The target is a TetR-like C-terminal domain-containing protein from Clostridium sp.

Target sequence: MDYTFIEKLKDAIRHCKIPLDTTSSEIEAHYCISFAISGCIGVIQKWLEDDMKTSPKNMAEITVKLL

Starting nanobody, numbered sequentially along the chain: DVQLVESGGGLVQAGGSLRLSCAASGFTFNTVLDYWGRQAPGKGREWVSGIVSNGGYTAYASSVKGRFTISRDNAKNTLYLQMNNLKPEDTALYYCVKLVLKFDEDTGTFYLEDYWGQGTQVTVSS

The two are predicted to dock like this:
């Protein structure tokens, strides 16, 4: 995994927001966080399975669209 | 509060083996990826091996495939790198990194944060 990919991914995710309203319960927030964690794991795993052929820039753009 | 400590480095002859450990403490957040990197003197950082946090996949740089094995002991919260058939080209400072997904309640946003150990030196003599 290229160091550049990690930095670009960190920057991209900082702009992603959970669509929670102000009345969301603590339980709902926990499920949203669990979903986001599993999604990130899945994206990274797929990228690794593909021998990291997708560029770090493109991976960051894809991840932002999904979150 | 959060800490990663590598150990197991040292001086070894070519063809030899070492096992690196990375002990994590203070983590209360879900990790996405654990990985090992290395940096040889005067060179940039190089990805070595990673394991996704659910344990479902491990990956290796082509230069180490078949010689290095990454593993994790969740009970001890420790990441390992078994290095076999070491070559002088493997000489580097080896460091572990934990990539963690966090949620900022004030802004309602996710962010990734990486935590780095200080590294452990591996020196392979010919």
């Amino acid at each position: 995994m290229d160091y550049t990919f990690i930095e670009k991914l960190k920057d991209a995710i900082r702009h992603c927001k959970i669509p929670l309203d102000t009345t969301s319960s603590e339980i709902e927030a926990h499920y949203c966080i669990s979903f986001a964690i599993s999604g990130c794991i899945g994206v990274i795993q797929k990228w690794l399975e593909d021998d990291m052929k997708t560029s770090p820039k493109n991976m960051a753009e894809i991840t932002v669209k999904l979150l | 509060d959060v800490q990663l400590v590598e150990s197991g480095g040292g001086l070894v002859q070519a063809g030899g083996s070492l096992r690196l450990s990375c002990a994590a403490s203070g983590f209360t957040f879900n990790t996405v990826l654990d990985y090992w990197g290395r940096q040889a003197p005067g060179k940039g950082r190089e990805w070595v091996s990673g394991i996704v946090s659910n344990g479902g996949y491990t990956a290796y740089a082509s230069s180490v495939k078949g010689r290095f094995t990454i593993s994790r002991d969740n009970a001890k919260n420790t990441l390992y790198l078994q290095m076999n058939n070491l070559k002088p080209e493997d000489t580097a400072l080896y460091y572990c990194v934990k990539l963690v997904l966090k949620f900022d309640e004030d802004t309602g946003t996710f962010y990734l944060e990486d935590y780095w150990g200080q590294g452990t030196q591996v020196t392979v003599s010919s």

Every structure and outcome described here was computed, and none comes from a binding experiment.

## Candidate 1: V52I and S53Y

With V52I and S53Y in CDR2, predicted affinity stayed about the same. Isoleucine kept valine's contact with target Q45 and extended to L48 and E49, while the tyrosine only grazed Q45. Meanwhile, binder V32 and L33 lost their packing against target C40, I41 and I44, which may have offset the gains. The starting design remained the baseline.

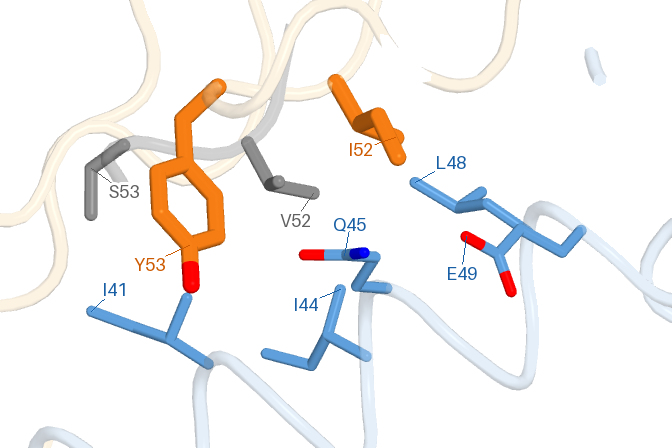
V52I and S53Y near target Q45, L48 and E49, with old side chains in gray, new ones in orange and target residues in blue. Each close-up shows one of several predicted models, with close polar atoms joined by dashes; some don't hold up in repeat predictions, and the text doesn't count them.

## Candidate 2: L33I and Y35F

The CDR1 mutations L33I and Y35F improved the modelled interface. Binder Y35 had made no stable contact, whereas phenylalanine packed against target Y3 and I6. Position 33 went from resting on target I44 to merely brushing I44 and L48. Removing a hydroxyl beside nonpolar side chains may have helped, although neither mutation was tested alone. Both entered the baseline.

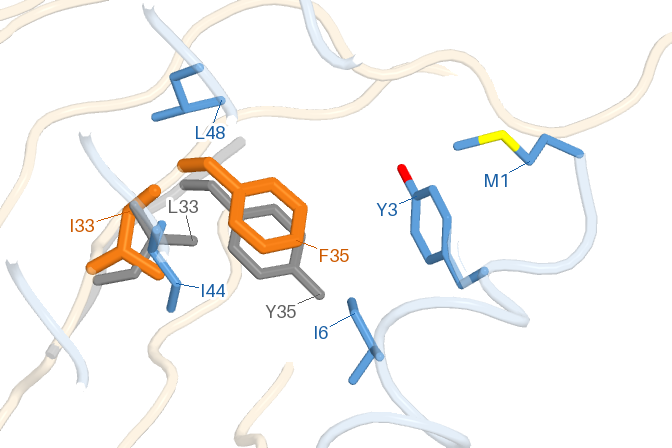
L33I and Y35F with target Y3, I6, I44 and L48.

## Candidate 3: F35W and F110W

Combining F35W in CDR1 with F110W in CDR3 gave a candidate that was inferior by the score. W35 reached the same target residues as before, Y3 and I6. W110 kept target I18 and I33 but lost A36, and the backbone hydrogen bond between binder G108 and target I18 disappeared. The larger rings apparently added bulk without useful packing, and neither was kept.

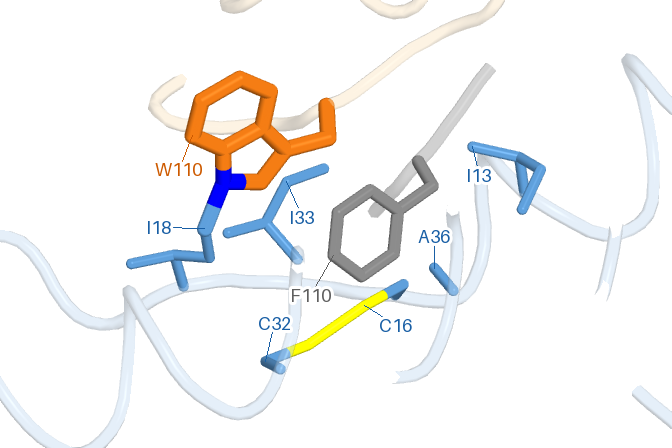
F110W among target C16, I18, I33 and A36.

## Candidate 4: F110H

Predicted affinity decreased sharply with F110H in CDR3. The phenylalanine had lain against target I18, I33 and A36, but the histidine variant could not be placed reliably on the target. A polar ring probably suits this hydrophobic patch poorly, since its nitrogens need hydrogen-bond partners when buried. F110 stayed.

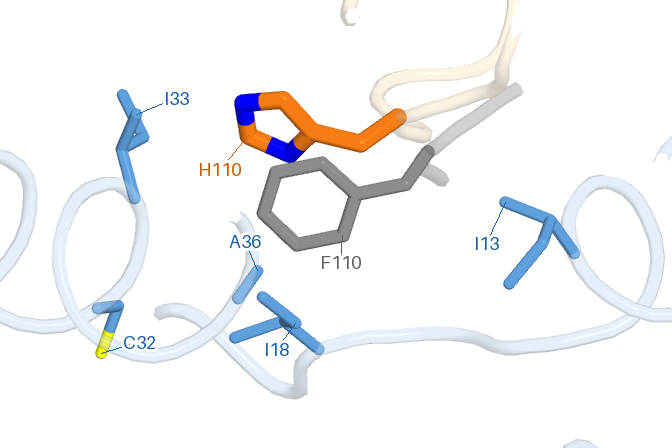
F110H overlaid on the baseline's pose, near target I18, I33 and A36.

## Candidate 5: D114W

D114W, toward the end of CDR3, made the modelled interface deteriorate greatly. The aspartate had touched target I6 and formed a salt bridge with K10, despite the like charge of target E7 nearby. With tryptophan, no dependable binding arrangement emerged. Losing the charge pair, adding a large ring, or both could be responsible. D114 was retained.

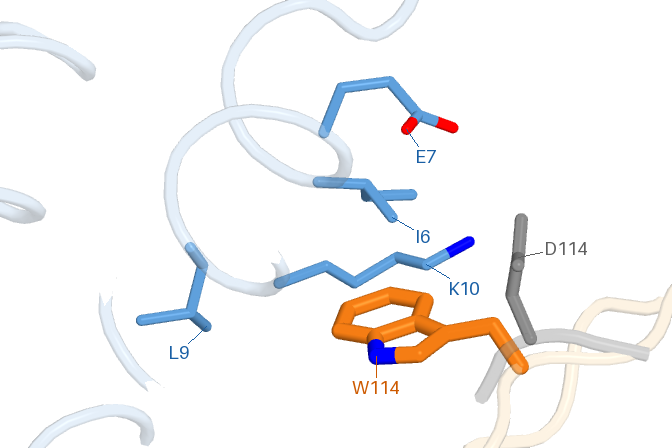
D114W overlaid on the baseline's pose, beside target I6, E7 and K10.

## Candidate 6: E105Y

The CDR3 mutation E105Y increased predicted affinity. Glutamate had found no lasting partner, whereas tyrosine packed against target I33. Binder W47 also gained contact with target Y3, and binder F110 with target C40. An aromatic ring plausibly covers an isoleucine better than a charged side chain can. Y105 joined the baseline.

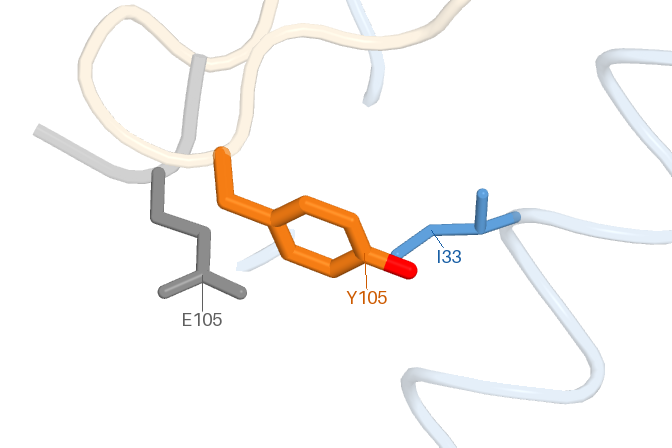
E105Y beside target I33.

## Candidate 7: G108N

G108N in CDR3 left the score essentially unchanged. In the baseline, glycine only skimmed target C16, K17 and I18, while the asparagine formed a backbone-to-backbone hydrogen bond with I18. Glycine had made that same bond in the starting design, so the new side chain seemed to add little. G108 was kept.

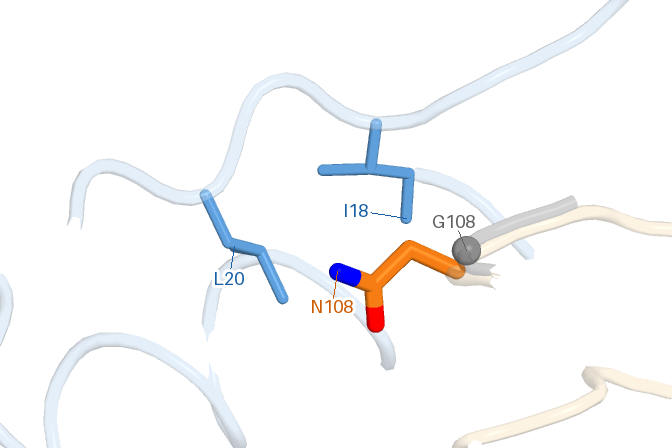
G108N near target I18 and L20.

## Candidate 8: S53H and Y111F

The modelled interface deteriorated when S53H in CDR2 was paired with Y111F in CDR3. Binder S53 had been hydrogen-bonded to target Q45, whereas histidine made no stable contact. Position 111 hardly reached target I13 with either ring. CDR1 also loosened, losing contacts with target I41, Q45 and L48. The cost could not be assigned to either mutation, and both were dropped.

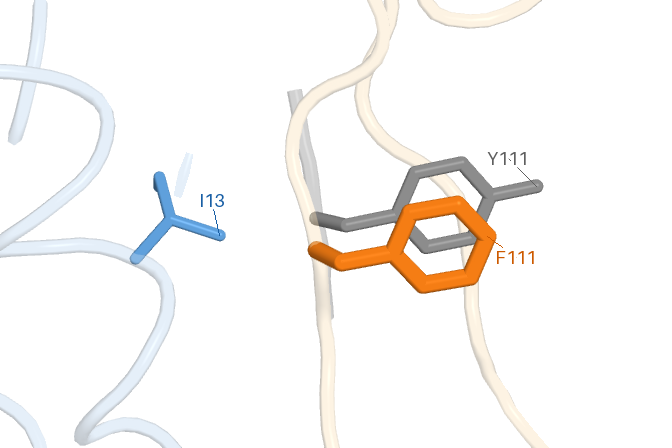
Y111F next to target I13.

## Candidate 9: L112V

L112V in CDR3 was inferior by the score. Leucine had spanned target L9, K10 and I13, and the shorter valine no longer reached L9. CDR1 again lost contacts with target I41, Q45 and L48, despite some gains elsewhere. Leucine's length appeared to matter along this target helix, and L112 remained.

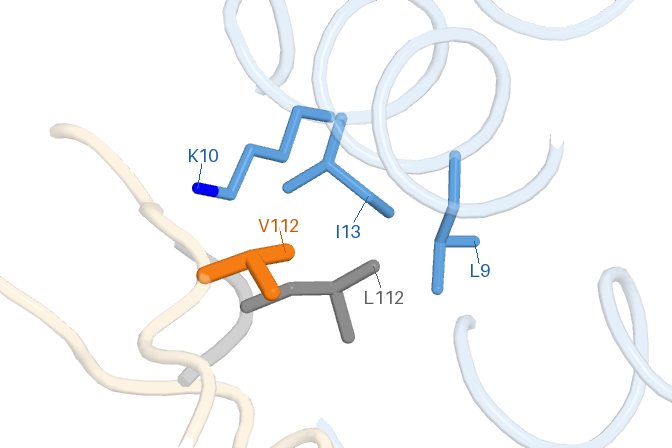
L112V against target L9, K10 and I13.

## Candidate 10: Y57V and Y105F

Together, Y57V in CDR2 and Y105F in CDR3 decreased predicted affinity. Valine still packed against target E49, and phenylalanine against target I33, so the direct contacts did not explain the decline. Binder N54 did lose its hydrogen bond to target Q45, a possible sign that CDR2 had been disturbed. The baseline kept both tyrosines.

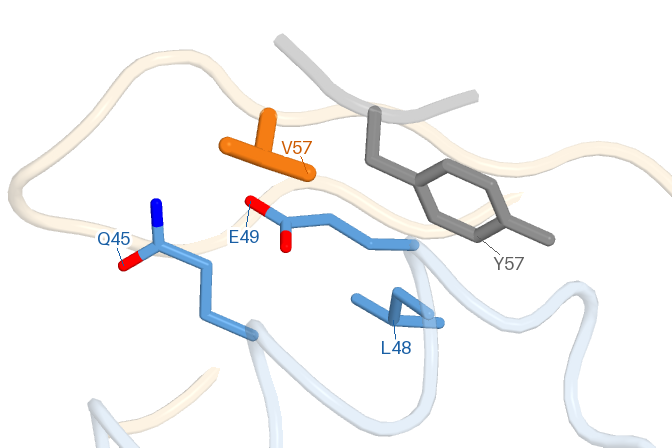
Y57V near target Q45, L48 and E49.

## Candidate 11: Y105K and L112R

A large decrease in predicted affinity followed the CDR3 mutations Y105K and L112R. The original residues had covered target I33 and the L9, K10 and I13 patch, respectively, but the new complex could not be modelled with confidence. Both mutations brought positive charge to largely nonpolar sites, and arginine might also have been repelled by target K10. Neither was carried forward.

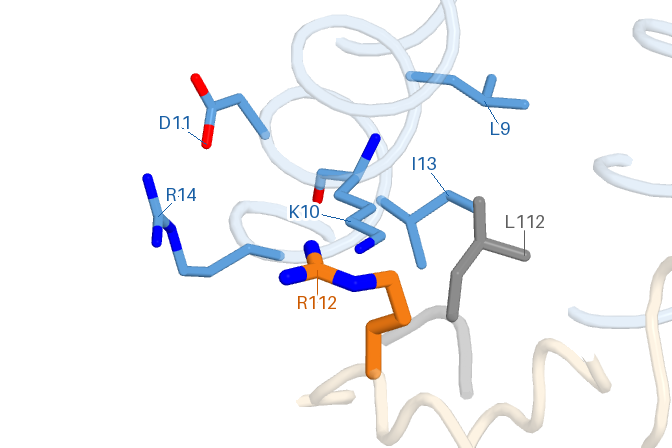
L112R with target L9, K10, I13 and R14.

## Candidate 12: L101V and F110Y

With L101V and F110Y in CDR3, the modelled interface deteriorated. Binder L101 had reached target I13, I37, C40 and I41, of which valine kept only I37. Y110 hydrogen-bonded to the backbone of target C32 and I33 but gave up phenylalanine's contacts with C16, I37 and C40. The nanobody also shifted on the target. The new hydrogen bonds apparently did not compensate for the lost hydrophobic packing, and the baseline stood.

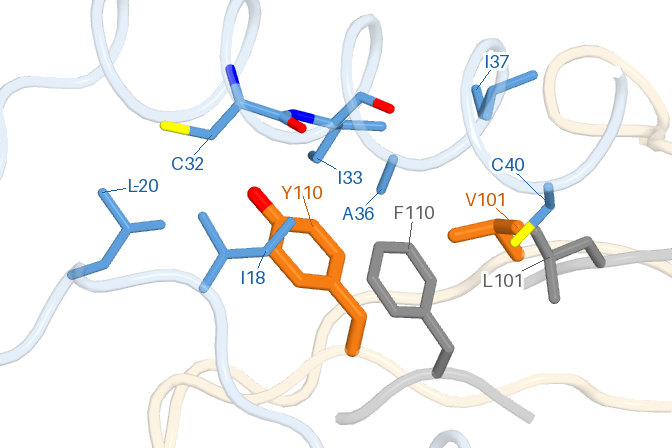
L101V and F110Y among target I18, C32, I33, A36, I37 and C40.

## Candidate 13: N30F and Y105V

The candidate carrying N30F in CDR1 and Y105V in CDR3 was far inferior by the score. Binder N30 had touched target I37 and I41, but the larger phenylalanine touched only I37. V105 seemed too short to hold on to target I33, and other CDR1 contacts with target F5, Q45 and L48 vanished. Either mutation could have contributed, and both were discarded.

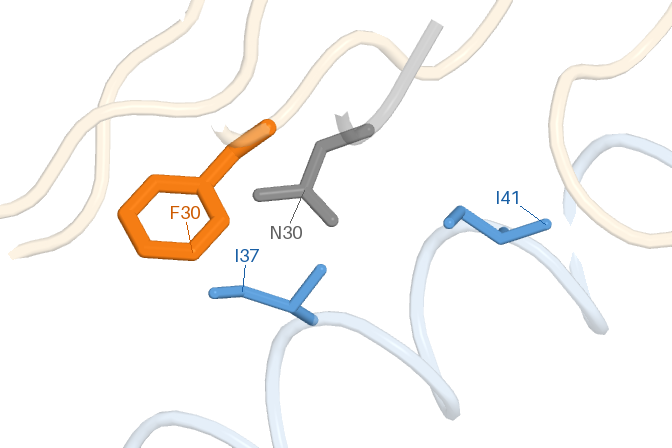
N30F beside target I37 and I41.

## Candidate 14: F110L

Predicted affinity increased with F110L in CDR3. Leucine kept phenylalanine's packing against target C16, I18, A36 and C40, gave up I37, and added a backbone-to-backbone hydrogen bond with C16. Neighboring binder T109 also settled against target C16. A smaller side chain that was still nonpolar may have let the two backbones meet, an explanation compatible with the poorer histidine, tryptophan and tyrosine candidates. L110 became part of the baseline.

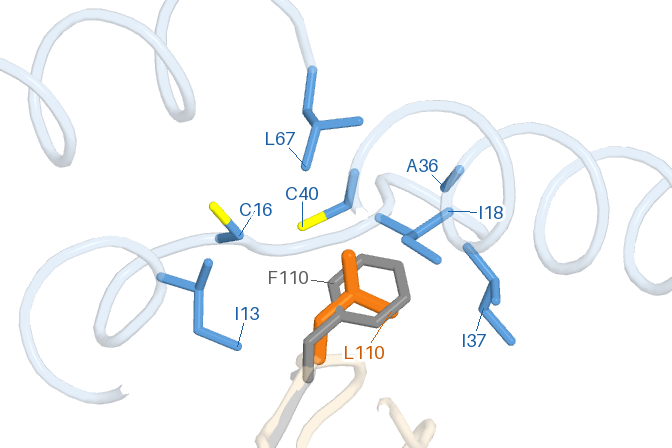
L110, from the F110L mutation, among target C16, I18, A36, I37 and C40.

## Candidate 15: S53P and F103V

S53P in CDR2 and F103V in CDR3 together proved superior by the score. Proline gave up serine's hydrogen bond to target Q45 and made no stable contact of its own. V103 kept target I18, exchanging phenylalanine's contacts with L20 and I33 for one with I37. These contacts did not readily explain the gain. Proline might have stiffened its loop, or valine might have fitted more comfortably. Both were carried forward.

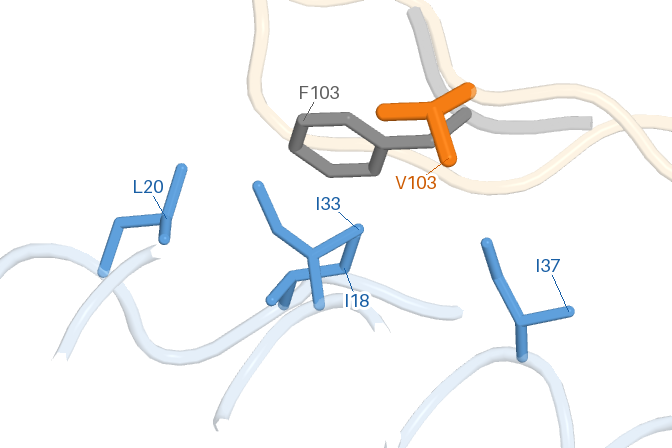
F103V with target I18, L20, I33 and I37.

## Candidate 16: L101N

The modelled interface deteriorated severely with L101N in CDR3. Leucine had packed against target I37, C40 and I41, while asparagine retained only I37, and binder V103 lost its own contact with that residue. Valine had shown the same reduced reach in candidate 12, suggesting that this site needs leucine's length, with a polar amide probably an added burden. L101 was retained.

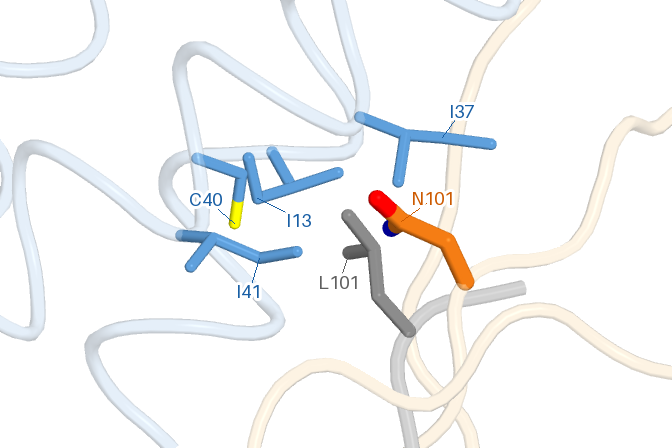
L101N facing target I37, C40 and I41.

## Candidate 17: Y57S

Y57S in CDR2 caused a large decrease in predicted affinity. Tyrosine had covered target L48 and E49, whereas serine touched only E49. As in the Y57V candidate, binder N54 lost its hydrogen bond to target Q45. The large ring may therefore both cover the helix and support the surrounding loop. Y57 stayed in the baseline.

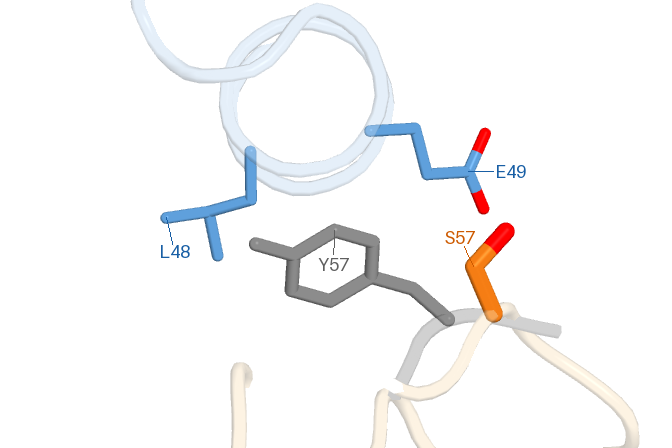
Y57S beside target L48 and E49.

## The resulting design

The best design overall was candidate 15, which carried L33I, Y35F, S53P, F103V, E105Y and F110L. It was far superior to the starting nanobody by the score, and its interface was modelled with confidence.

Final sequence: DVQLVESGGGLVQAGGSLRLSCAASGFTFNTVIDFWGRQAPGKGREWVSGIVPNGGYTAYASSVKGRFTISRDNAKNTLYLQMNNLKPEDTALYYCVKLVLKVDYDTGTLYLEDYWGQGTQVTVSS

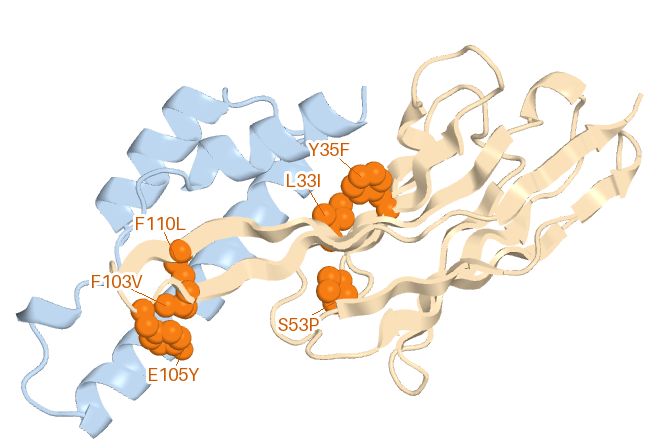
The whole final complex, with the target in pale blue, the binder in pale orange and side chains that differ from the start as orange spheres.

## What the predictions favor

The predictions favored well-fitted nonpolar side chains on this largely hydrophobic, helical surface. CDR3 carried much of the interface, with leucine preferred at position 101 against target I37, C40 and I41, at 110 against target C16, I18, A36 and C40, and at 112 against target L9, K10 and I13. Tyrosine suited binder position 105 over target I33, and position 57 over target L48 and E49. Binder F35 against target D2, F5 and I6, along with I33, P53 and V103, belonged to favorable pairs whose individual contributions remained unresolved.

The favored design also kept specific polar contacts: the salt bridge from binder D114 to target K10, the hydrogen bond from binder N54 to target Q45, and backbone bonds from binder G108 and L110 to target I18 and C16.

The predictions argued against polar residues at binder positions 101 and 110, shorter side chains at 57 and 112, and tryptophan in place of D114. Paired mutations also cautioned against positive charge at 105 and 112 and larger rings at 35 and 110. Hydrophobic side chains fared best when their size matched the site.